# Tuning an antibody Fv against a DUF4326 domain-containing protein

The starting design is an antibody Fv that meets its target, a DUF4326 domain-containing protein, mainly through the heavy chain.

Target sequence: MTPKRIQMTRNKPWRCEAPEAVKVDRSTKWGNPFRIGDDMPGAPGVPMDAEDVCQCFELLTIPTLPVHELTDKDLACWCAPGAPCHADVLLKYANRCAGQSSADGEM

Starting design: VH: QITLKESGPTLVKPTQTLTLTCTFSGFSLSTGVRAISWIRQPPGKALEWLASIGEFDSKLNNPSLKSRLTVTKDTSKNQVVLTMTNMDPVDTATYYCARAYSGNGSPYYFNIWGQGTLVTVSS VL: DIQMTQSPSSLSTSVGDRVTITCRASQDISNNLAWYQQKPGKAPKLLIYAANKLESGVASRFSGSGSGTDFTFTISSLQPEDVATYFCQQQYDLPITFGQGTKLEIK

This is the structural model for those sequences.
Amino acid sequence: MTPKRIQMTRNKPWRCEAPEAVKVDRSTKWGNPFRIGDDMPGAPGVPMDAEDVCQCFELLTIPTLPVHELTDKDLACWCAPGAPCHADVLLKYANRCAGQSSADGEM
Amino acid sequence: QITLKESGPTLVKPTQTLTLTCTFSGFSLSTGVRAISWIRQPPGKALEWLASIGEFDSKLNNPSLKSRLTVTKDTSKNQVVLTMTNMDPVDTATYYCARAYSGNGSPYYFNIWGQGTLVTVSS
Amino acid sequence: DIQMTQSPSSLSTSVGDRVTITCRASQDISNNLAWYQQKPGKAPKLLIYAANKLESGVASRFSGSGSGTDFTFTISSLQPEDVATYFCQQQYDLPITFGQGTKLEIK
């Protein structure tokens, strides 16, 4: 079964439907520190959109996270289905081809 | 072994667009490259980071160069391509591609570099 | 932008001497600092990462220390092959920035 992003909502307890899912919002270490509307890093006055915050997350935040802990886990976040979300970035890095993180150590 | 090699023109005229290609060998872009960065060094001056592209195609550019930079990748060819518009003599530099290596969640540092290519911008 | 200022700009000393180069960041960067060696006509070579960690395959005479804003790079006993320019680099924030370099020569 392919790991997926699950939307958290206040109206429905997502944990009943996905008890094994890991919360990746800003209440956890997995949260995206880049906020929509904040200035692009190094560019005062240029606000980030949803795509920008995800690009910053991949390039600046992913390297600091132990993403292997999320392998084969569904991820829960507040983002609307289909909207750009850092959880999709986490899914890609946590579930990429076998040996990628091990191969990094062989250099 | 993993290697990177820059290729492209060594002489361009002012206002022209520079296109440089970074070619990888010994490793698949799809399975082990976290990010590729372009970094340049004017003669006798400090290194300057230009742009980075992630394994899943996220891109960041140095804000000081704004929209002059485009970075793309072609996974099937193990290539990352830098395009830099409106070249000026001050852009004369050795251009490097580099890979950061992080095997355990460590900070991201450039541990593999190409040999570099000198690009001269002159009439 | 985070400015990285190195001292001295050049240094001439004898084989076997202890060499010390400093790097100051314009703001607190924790331990997010690397040191590189660059020989003429060659690409930089990573020596030290995370302020004080030796890259694999790098000679043990090289070391680094410091955190926050003040960092030190040391060669315990200078060898002839250590003639090069040495740079510090921060990856705490965008844009990624480098020190101007310290040119090391042997008398």

All structures and binding effects described here are computed, not measured. H: and L: mark heavy- and light-chain residues, numbered sequentially along each chain; target residues have no prefix.

CDR-H2 lies along the target helix bearing Q55, E58, L59 and L60, with H:F56 reaching K92 and Y93. Salt bridges join H:E55 to R96 and H:R34 to D104. In CDR-H3, H:Y108 rests on P63 and H:Y101 on M107, while the light chain places L:L94 against P41 and L60.

## H:G32L and H:S58E

H:G32 has no stable target contact, whereas H:S58 sits against Q55, E58 and L59 and hydrogen-bonds to E58. The candidate is expected to be a much weaker binder than the start, which remains the working design. It cannot be placed reliably on the target. A glutamate beside E58 may be repelled, though the leucine could also contribute.

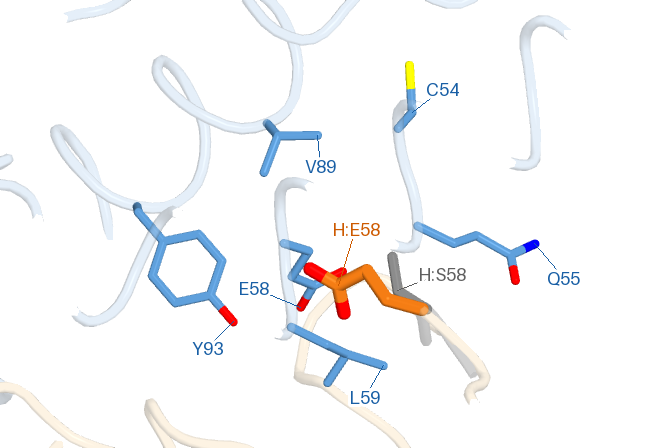
H:S58E overlaid on the starting pose near Q55, E58 and L59, with the old side chain gray, the new one orange and target residues blue. These views use one predicted model apiece and draw its polar contacts as dashes; some don't hold up in repeat predictions, and the text doesn't count them.

## H:V33I, L:S30N, L:E55Q and L:I96Y

None of the four original residues touches the target consistently. Together the changes are predicted to be beneficial, and all enter the working design. H:I33 packs against I62 and Y93, L:Q55 grazes E106 and M107, L:Y96 brushes L60, and L:N30 stays free. Elsewhere, H:Y101 gains E106 and L:Y49 gains M107. Isoleucine's extra carbon plausibly reaches a hydrophobic patch, but its share cannot be separated.

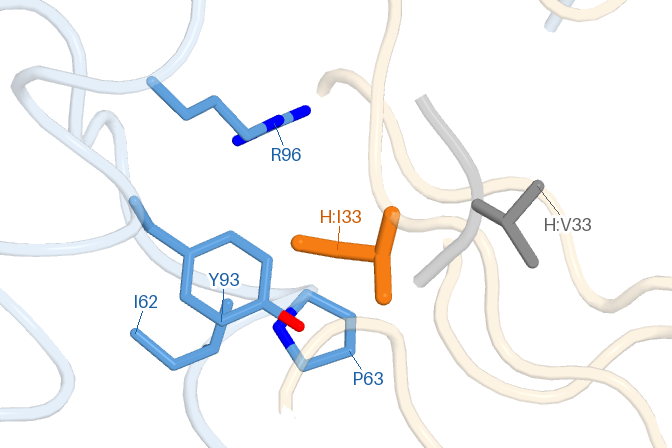
H:V33I beside I62, P63 and Y93, with the old binder overlaid on the new pose.

## H:P107T and L:S56V

H:P107 lightly touches P63 and T64, and L:S56 just reaches E106. This pair is predicted to be strongly deleterious and is dropped. No dependable pose emerges; losing proline's ring may reshape CDR-H3, but either change could be responsible.

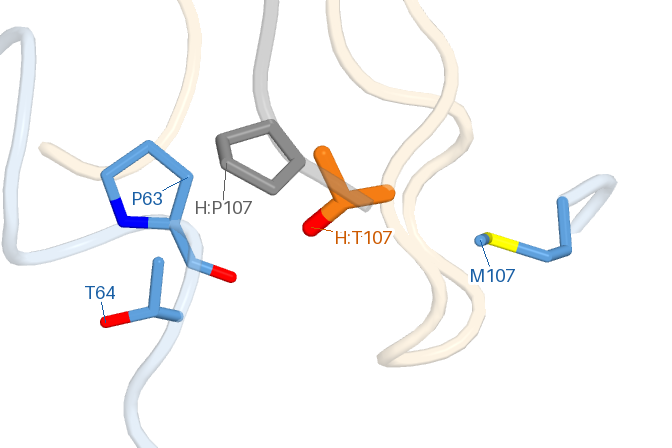
H:P107T overlaid on the working pose near P63 and T64.

## H:P107V and L:Y49F

The same proline beside P63 and T64 becomes valine, while L:Y49, which rests on M107, loses its hydroxyl. A much weaker binder is expected, so neither change is kept. The pose is again uncertain. Valine and threonine both branch next to the backbone, which may suit this loop position poorly.

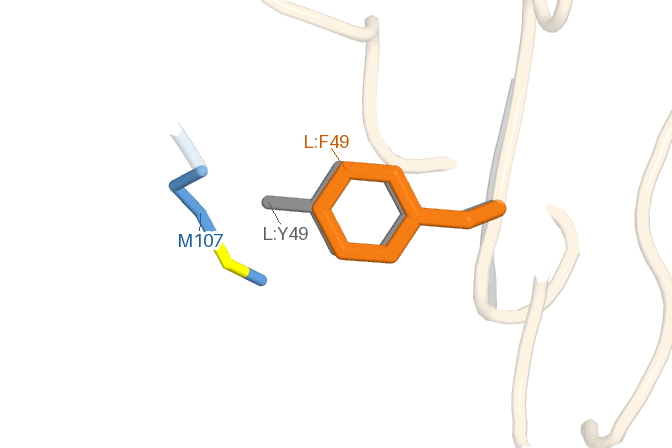
L:Y49F overlaid on the working pose beside M107.

## H:G54A and H:N111D

H:G54 skims E58 and L59, and H:N111 skims M107. The changes are predicted to be strongly beneficial, and both are carried forward. H:A54 now packs against E58 and L59, while H:D111 has no lasting contact. H:E55 loses a backbone hydrogen bond to E58, and H:Y101 loses E106. The added methyl probably fills a small gap against the helix, although an indirect effect of the aspartate remains possible.

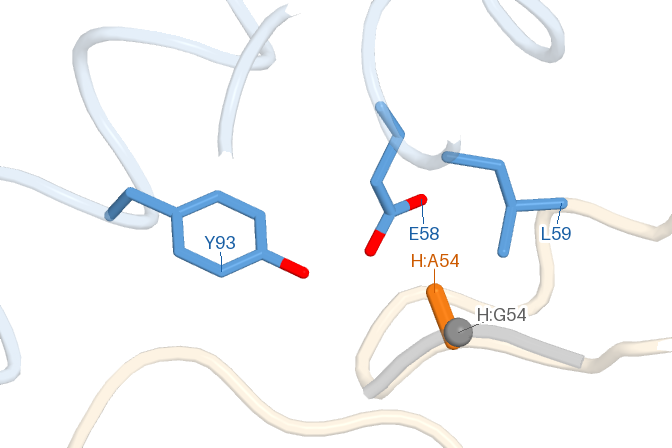
H:G54A with E58, L59 and Y93.

## H:S102R, H:G105R, H:Y108R and H:D111K

H:S102 hydrogen-bonds to the P63 backbone, H:G105 grazes P63 and T64, H:Y108 lies on L59 and P63, and H:D111 is free. The candidate is expected to bind far more weakly and is set aside. It has no trustworthy pose. Four long, positive side chains may crowd a largely uncharged surface and repel one another.

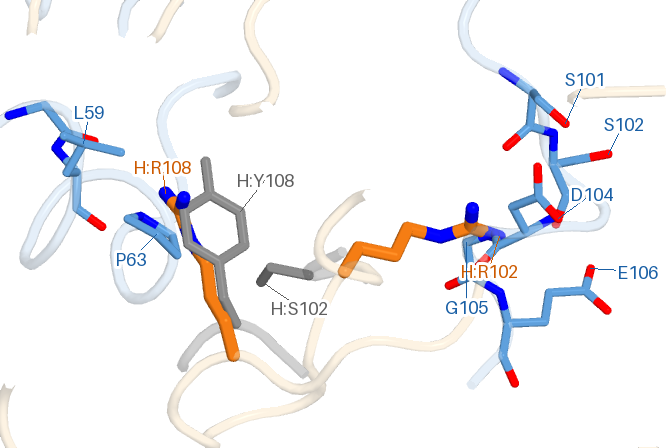
H:S102R and H:Y108R overlaid on the working pose near L59, P63 and D104.

## H:I33S, H:F56Q, H:G103N and L:Y49W

H:I33 contacts I62, P63 and Y93, and H:F56 contacts E58, K92, Y93 and R96. H:G103 and L:Y49 have no steady partner at this stage. The set is predicted to be highly deleterious, leaving the working design unchanged. No clear pose is found, but making two hydrophobic interface residues polar is a likely cost.

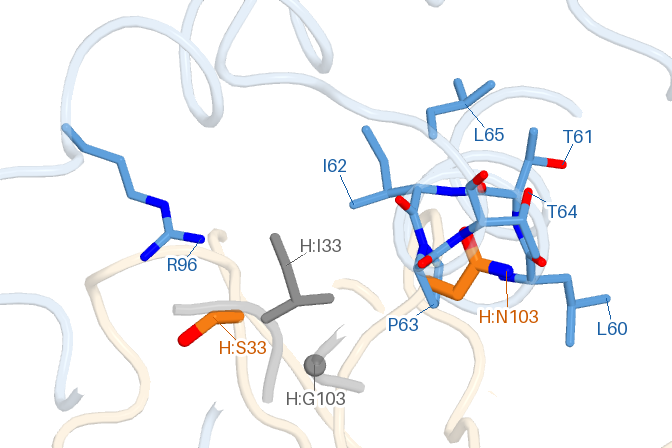
H:I33S and H:G103N overlaid on the working pose near I62, P63 and R96.

## H:S52F and H:K59Y

H:S52 just reaches L59, and H:K59 makes a backbone hydrogen bond to Q55. Much weaker binding is expected, and the pair is discarded. H:F52 packs against L59, but H:Y108 loses that contact, and H:Y59 only brushes Q55 and L59, without the hydrogen bond. The new phenyl ring may displace existing packing instead of adding to it.

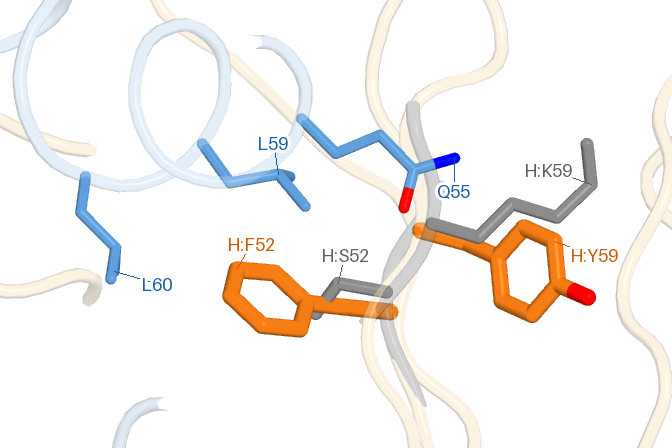
H:S52F and H:K59Y with Q55, L59 and L60.

## H:G105Y and H:P107G

Both original residues make only glancing contact with P63 and T64. This candidate is expected to be a stronger binder and becomes the working design. H:Y105 spreads over T64, L65, P66 and H68, H:G107 forms a backbone-to-backbone hydrogen bond with P63, and H:Y101 regains E106. Unlike proline, glycine has a backbone NH to donate, and it may allow a conformation that threonine and valine cannot easily adopt.

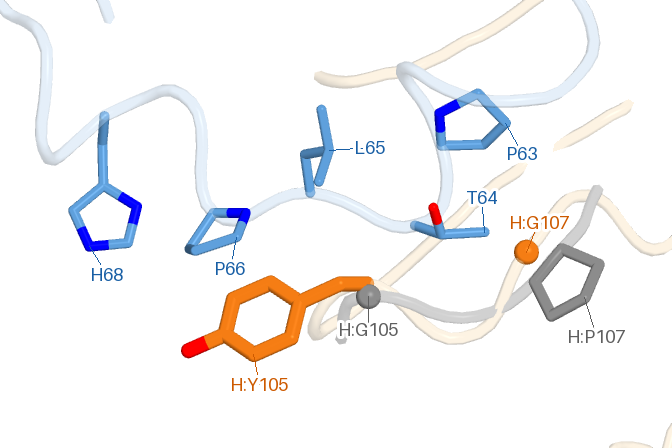
H:G105Y and H:P107G with P63, T64, L65, P66 and H68.

## H:G32A and H:Y101N

H:G32 makes a backbone hydrogen bond to R96, and H:Y101 lies against E106 and M107. The predicted effect is neutral, so the working design stands. H:A32 keeps the bond, H:N101 loses both contacts, and H:I33 comes off Y93. Packing on the target's tail may therefore matter little, unless the alanine compensates.

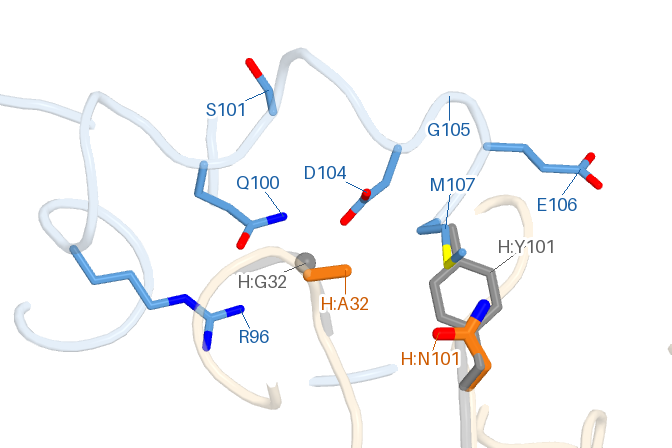
H:G32A and H:Y101N with R96, E106 and M107.

## H:T31S and L:D93T

H:T31 lightly touches R96, Q100 and S102, as L:D93 does P41 and G42. These changes are predicted to be neutral and are not adopted. Each new residue keeps some faint contact, and L:L94 gains a backbone hydrogen bond with G42. Both positions appear peripheral.

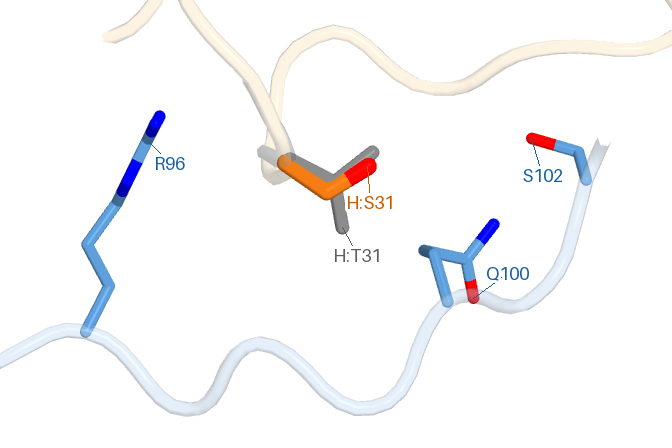
H:T31S with R96, Q100 and S102.

## H:G32L, H:L60I, H:Y108R and L:Y96S

H:G32 bonds to R96, and H:L60 packs against C56, L59 and L60. H:Y108 covers L59 and P63, while L:Y96 grazes L60. The combination is predicted to be strongly deleterious and is rejected. The pose shifts: H:R108 bonds to the L60 backbone, but H:I60 loses L60, H:I33 loses I62 and P63, and L:S96 makes no contact. The backbone bonds from heavy positions 29 and 32 to R96 also disappear. One new hydrogen bond apparently cannot offset such widespread losses.

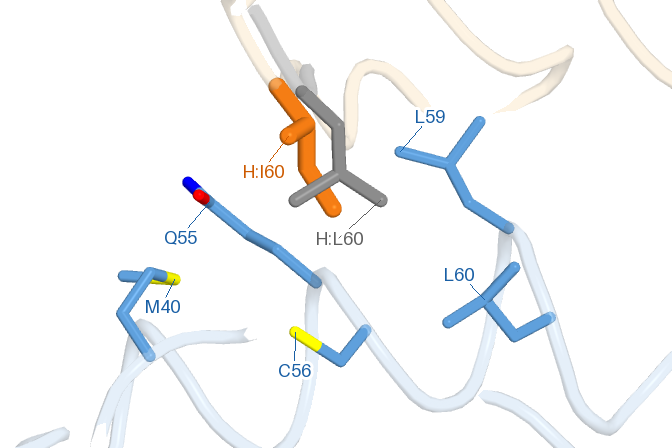
H:L60I with C56, L59 and L60.

## H:T31S, H:Y105G, H:G107P and L:Y96F

H:Y105 covers T64 to P66 and H68, and H:G107 bonds to P63. H:T31 skims R96, Q100 and S102, and L:Y96 skims L60. A weaker binder is expected, and the working design is retained. L:F96 packs more closely on L60, but H:S31 loses contact, H:L29 loses its bond to R96, and the reverted CDR-H3 residues merely graze P63 and T64. This supports the value of H:Y105 and H:G107 as a pair.

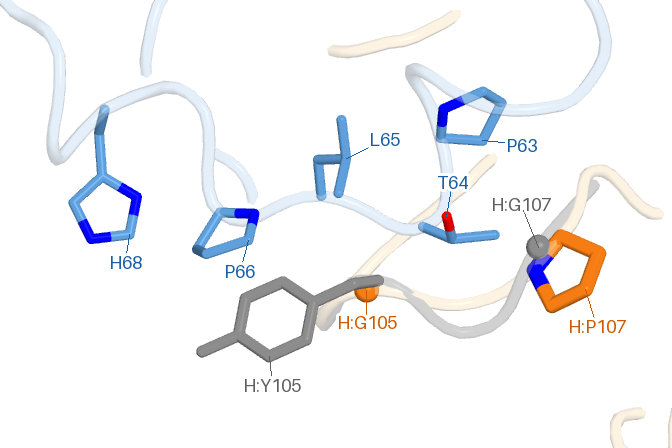
H:Y105G and H:G107P with P63, T64, L65, P66 and H68.

## H:G103Q and L:P95W

H:G103 has slight contact with M107, and L:P95 with G42. Binding is expected to stay about the same, and neither change is taken up. L:W95 packs against G42, while H:Q103 has no stable partner. H:R34 loses its salt bridge to D104 and H:Y101 loses E106, so gains and losses may cancel.

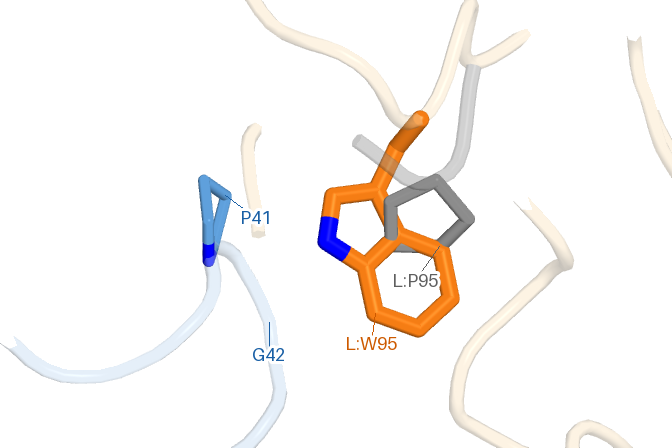
L:P95W with P41 and G42.

## H:S58D and H:G107A

H:S58 nestles against Q55, E58 and L59, hydrogen-bonding to E58, and H:G107 bonds to P63. Predicted to be highly deleterious, the pair is left out. The candidate has no reliable pose. Aspartate may be repelled by E58, and even a methyl at heavy position 107 could disturb the loop.

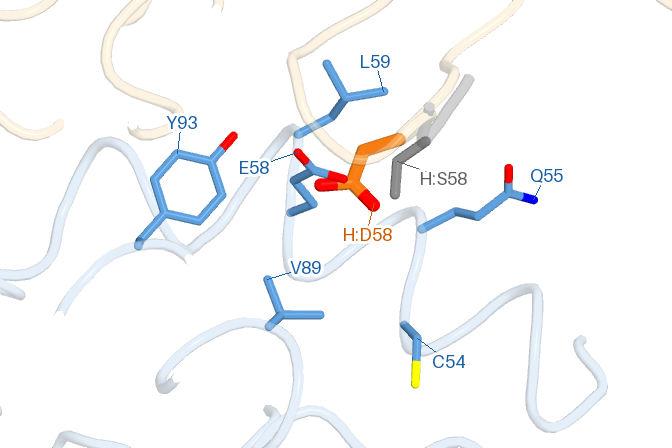
H:S58D overlaid on the working pose near Q55, E58 and L59.

## H:S58Y and H:G107I

The same two residues, bonded to E58 and P63 respectively, now receive large, uncharged side chains. The candidate is expected to be a far weaker binder and is not kept. Its placement is again unresolved. Charge cannot explain a tyrosine's effect, so limited room at heavy position 58 better fits all three replacements, although each came with another change.

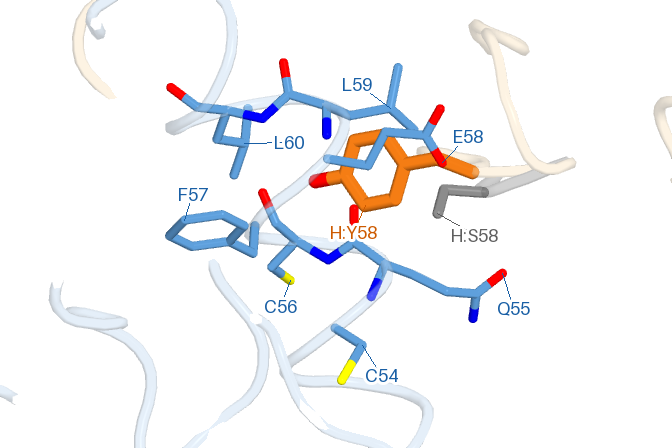
H:S58Y overlaid on the working pose near Q55, E58 and L59.

## The resulting design

The best design is the one formed by adding H:G105Y and H:P107G, and it also carries H:V33I, H:G54A, H:N111D, L:S30N, L:E55Q and L:I96Y. It is expected to be a much stronger binder than the start, with a confidently modelled interface.

Final design: VH: QITLKESGPTLVKPTQTLTLTCTFSGFSLSTGIRAISWIRQPPGKALEWLASIAEFDSKLNNPSLKSRLTVTKDTSKNQVVLTMTNMDPVDTATYYCARAYSGNYSGYYFDIWGQGTLVTVSS VL: DIQMTQSPSSLSTSVGDRVTITCRASQDINNNLAWYQQKPGKAPKLLIYAANKLQSGVASRFSGSGSGTDFTFTISSLQPEDVATYFCQQQYDLPYTFGQGTKLEIK

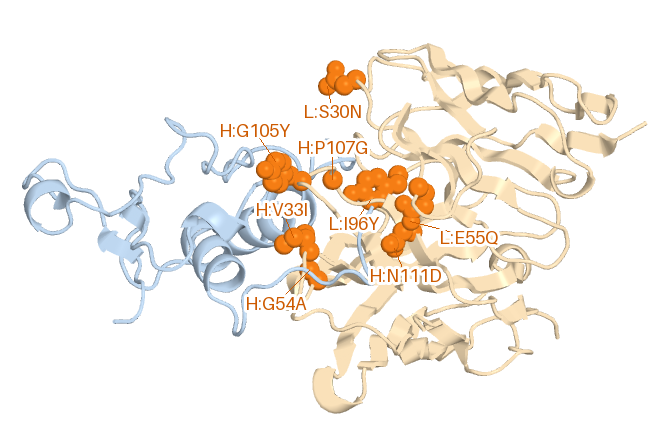
The final complex, with the target pale blue, the binder pale orange and side chains that differ from the start as orange spheres.

## What this target wants from a binder

Against the E58 and L59 helix, the predictions favor small side chains, H:A54 and the hydrogen-bonding H:S58, flanked by hydrophobic H:I33, H:F56 and H:L60. R96 is held by acidic H:E55 and the CDR-H1 backbone. Around P63 to H68, they favor aromatic H:Y105 and H:Y108, with H:S102 and H:G107 bonding to the P63 backbone. Contacts with the target's tail and the P41 loop seem more negotiable.

The predictions disfavor candidates with larger or acidic residues at heavy position 58, branched ones at 107, aromatics at 52 and 59, polar ones at 33 and 56, or clustered positive charge in CDR-H3. Because the changes come in groups, these preferences are firmer for combinations than for single residues.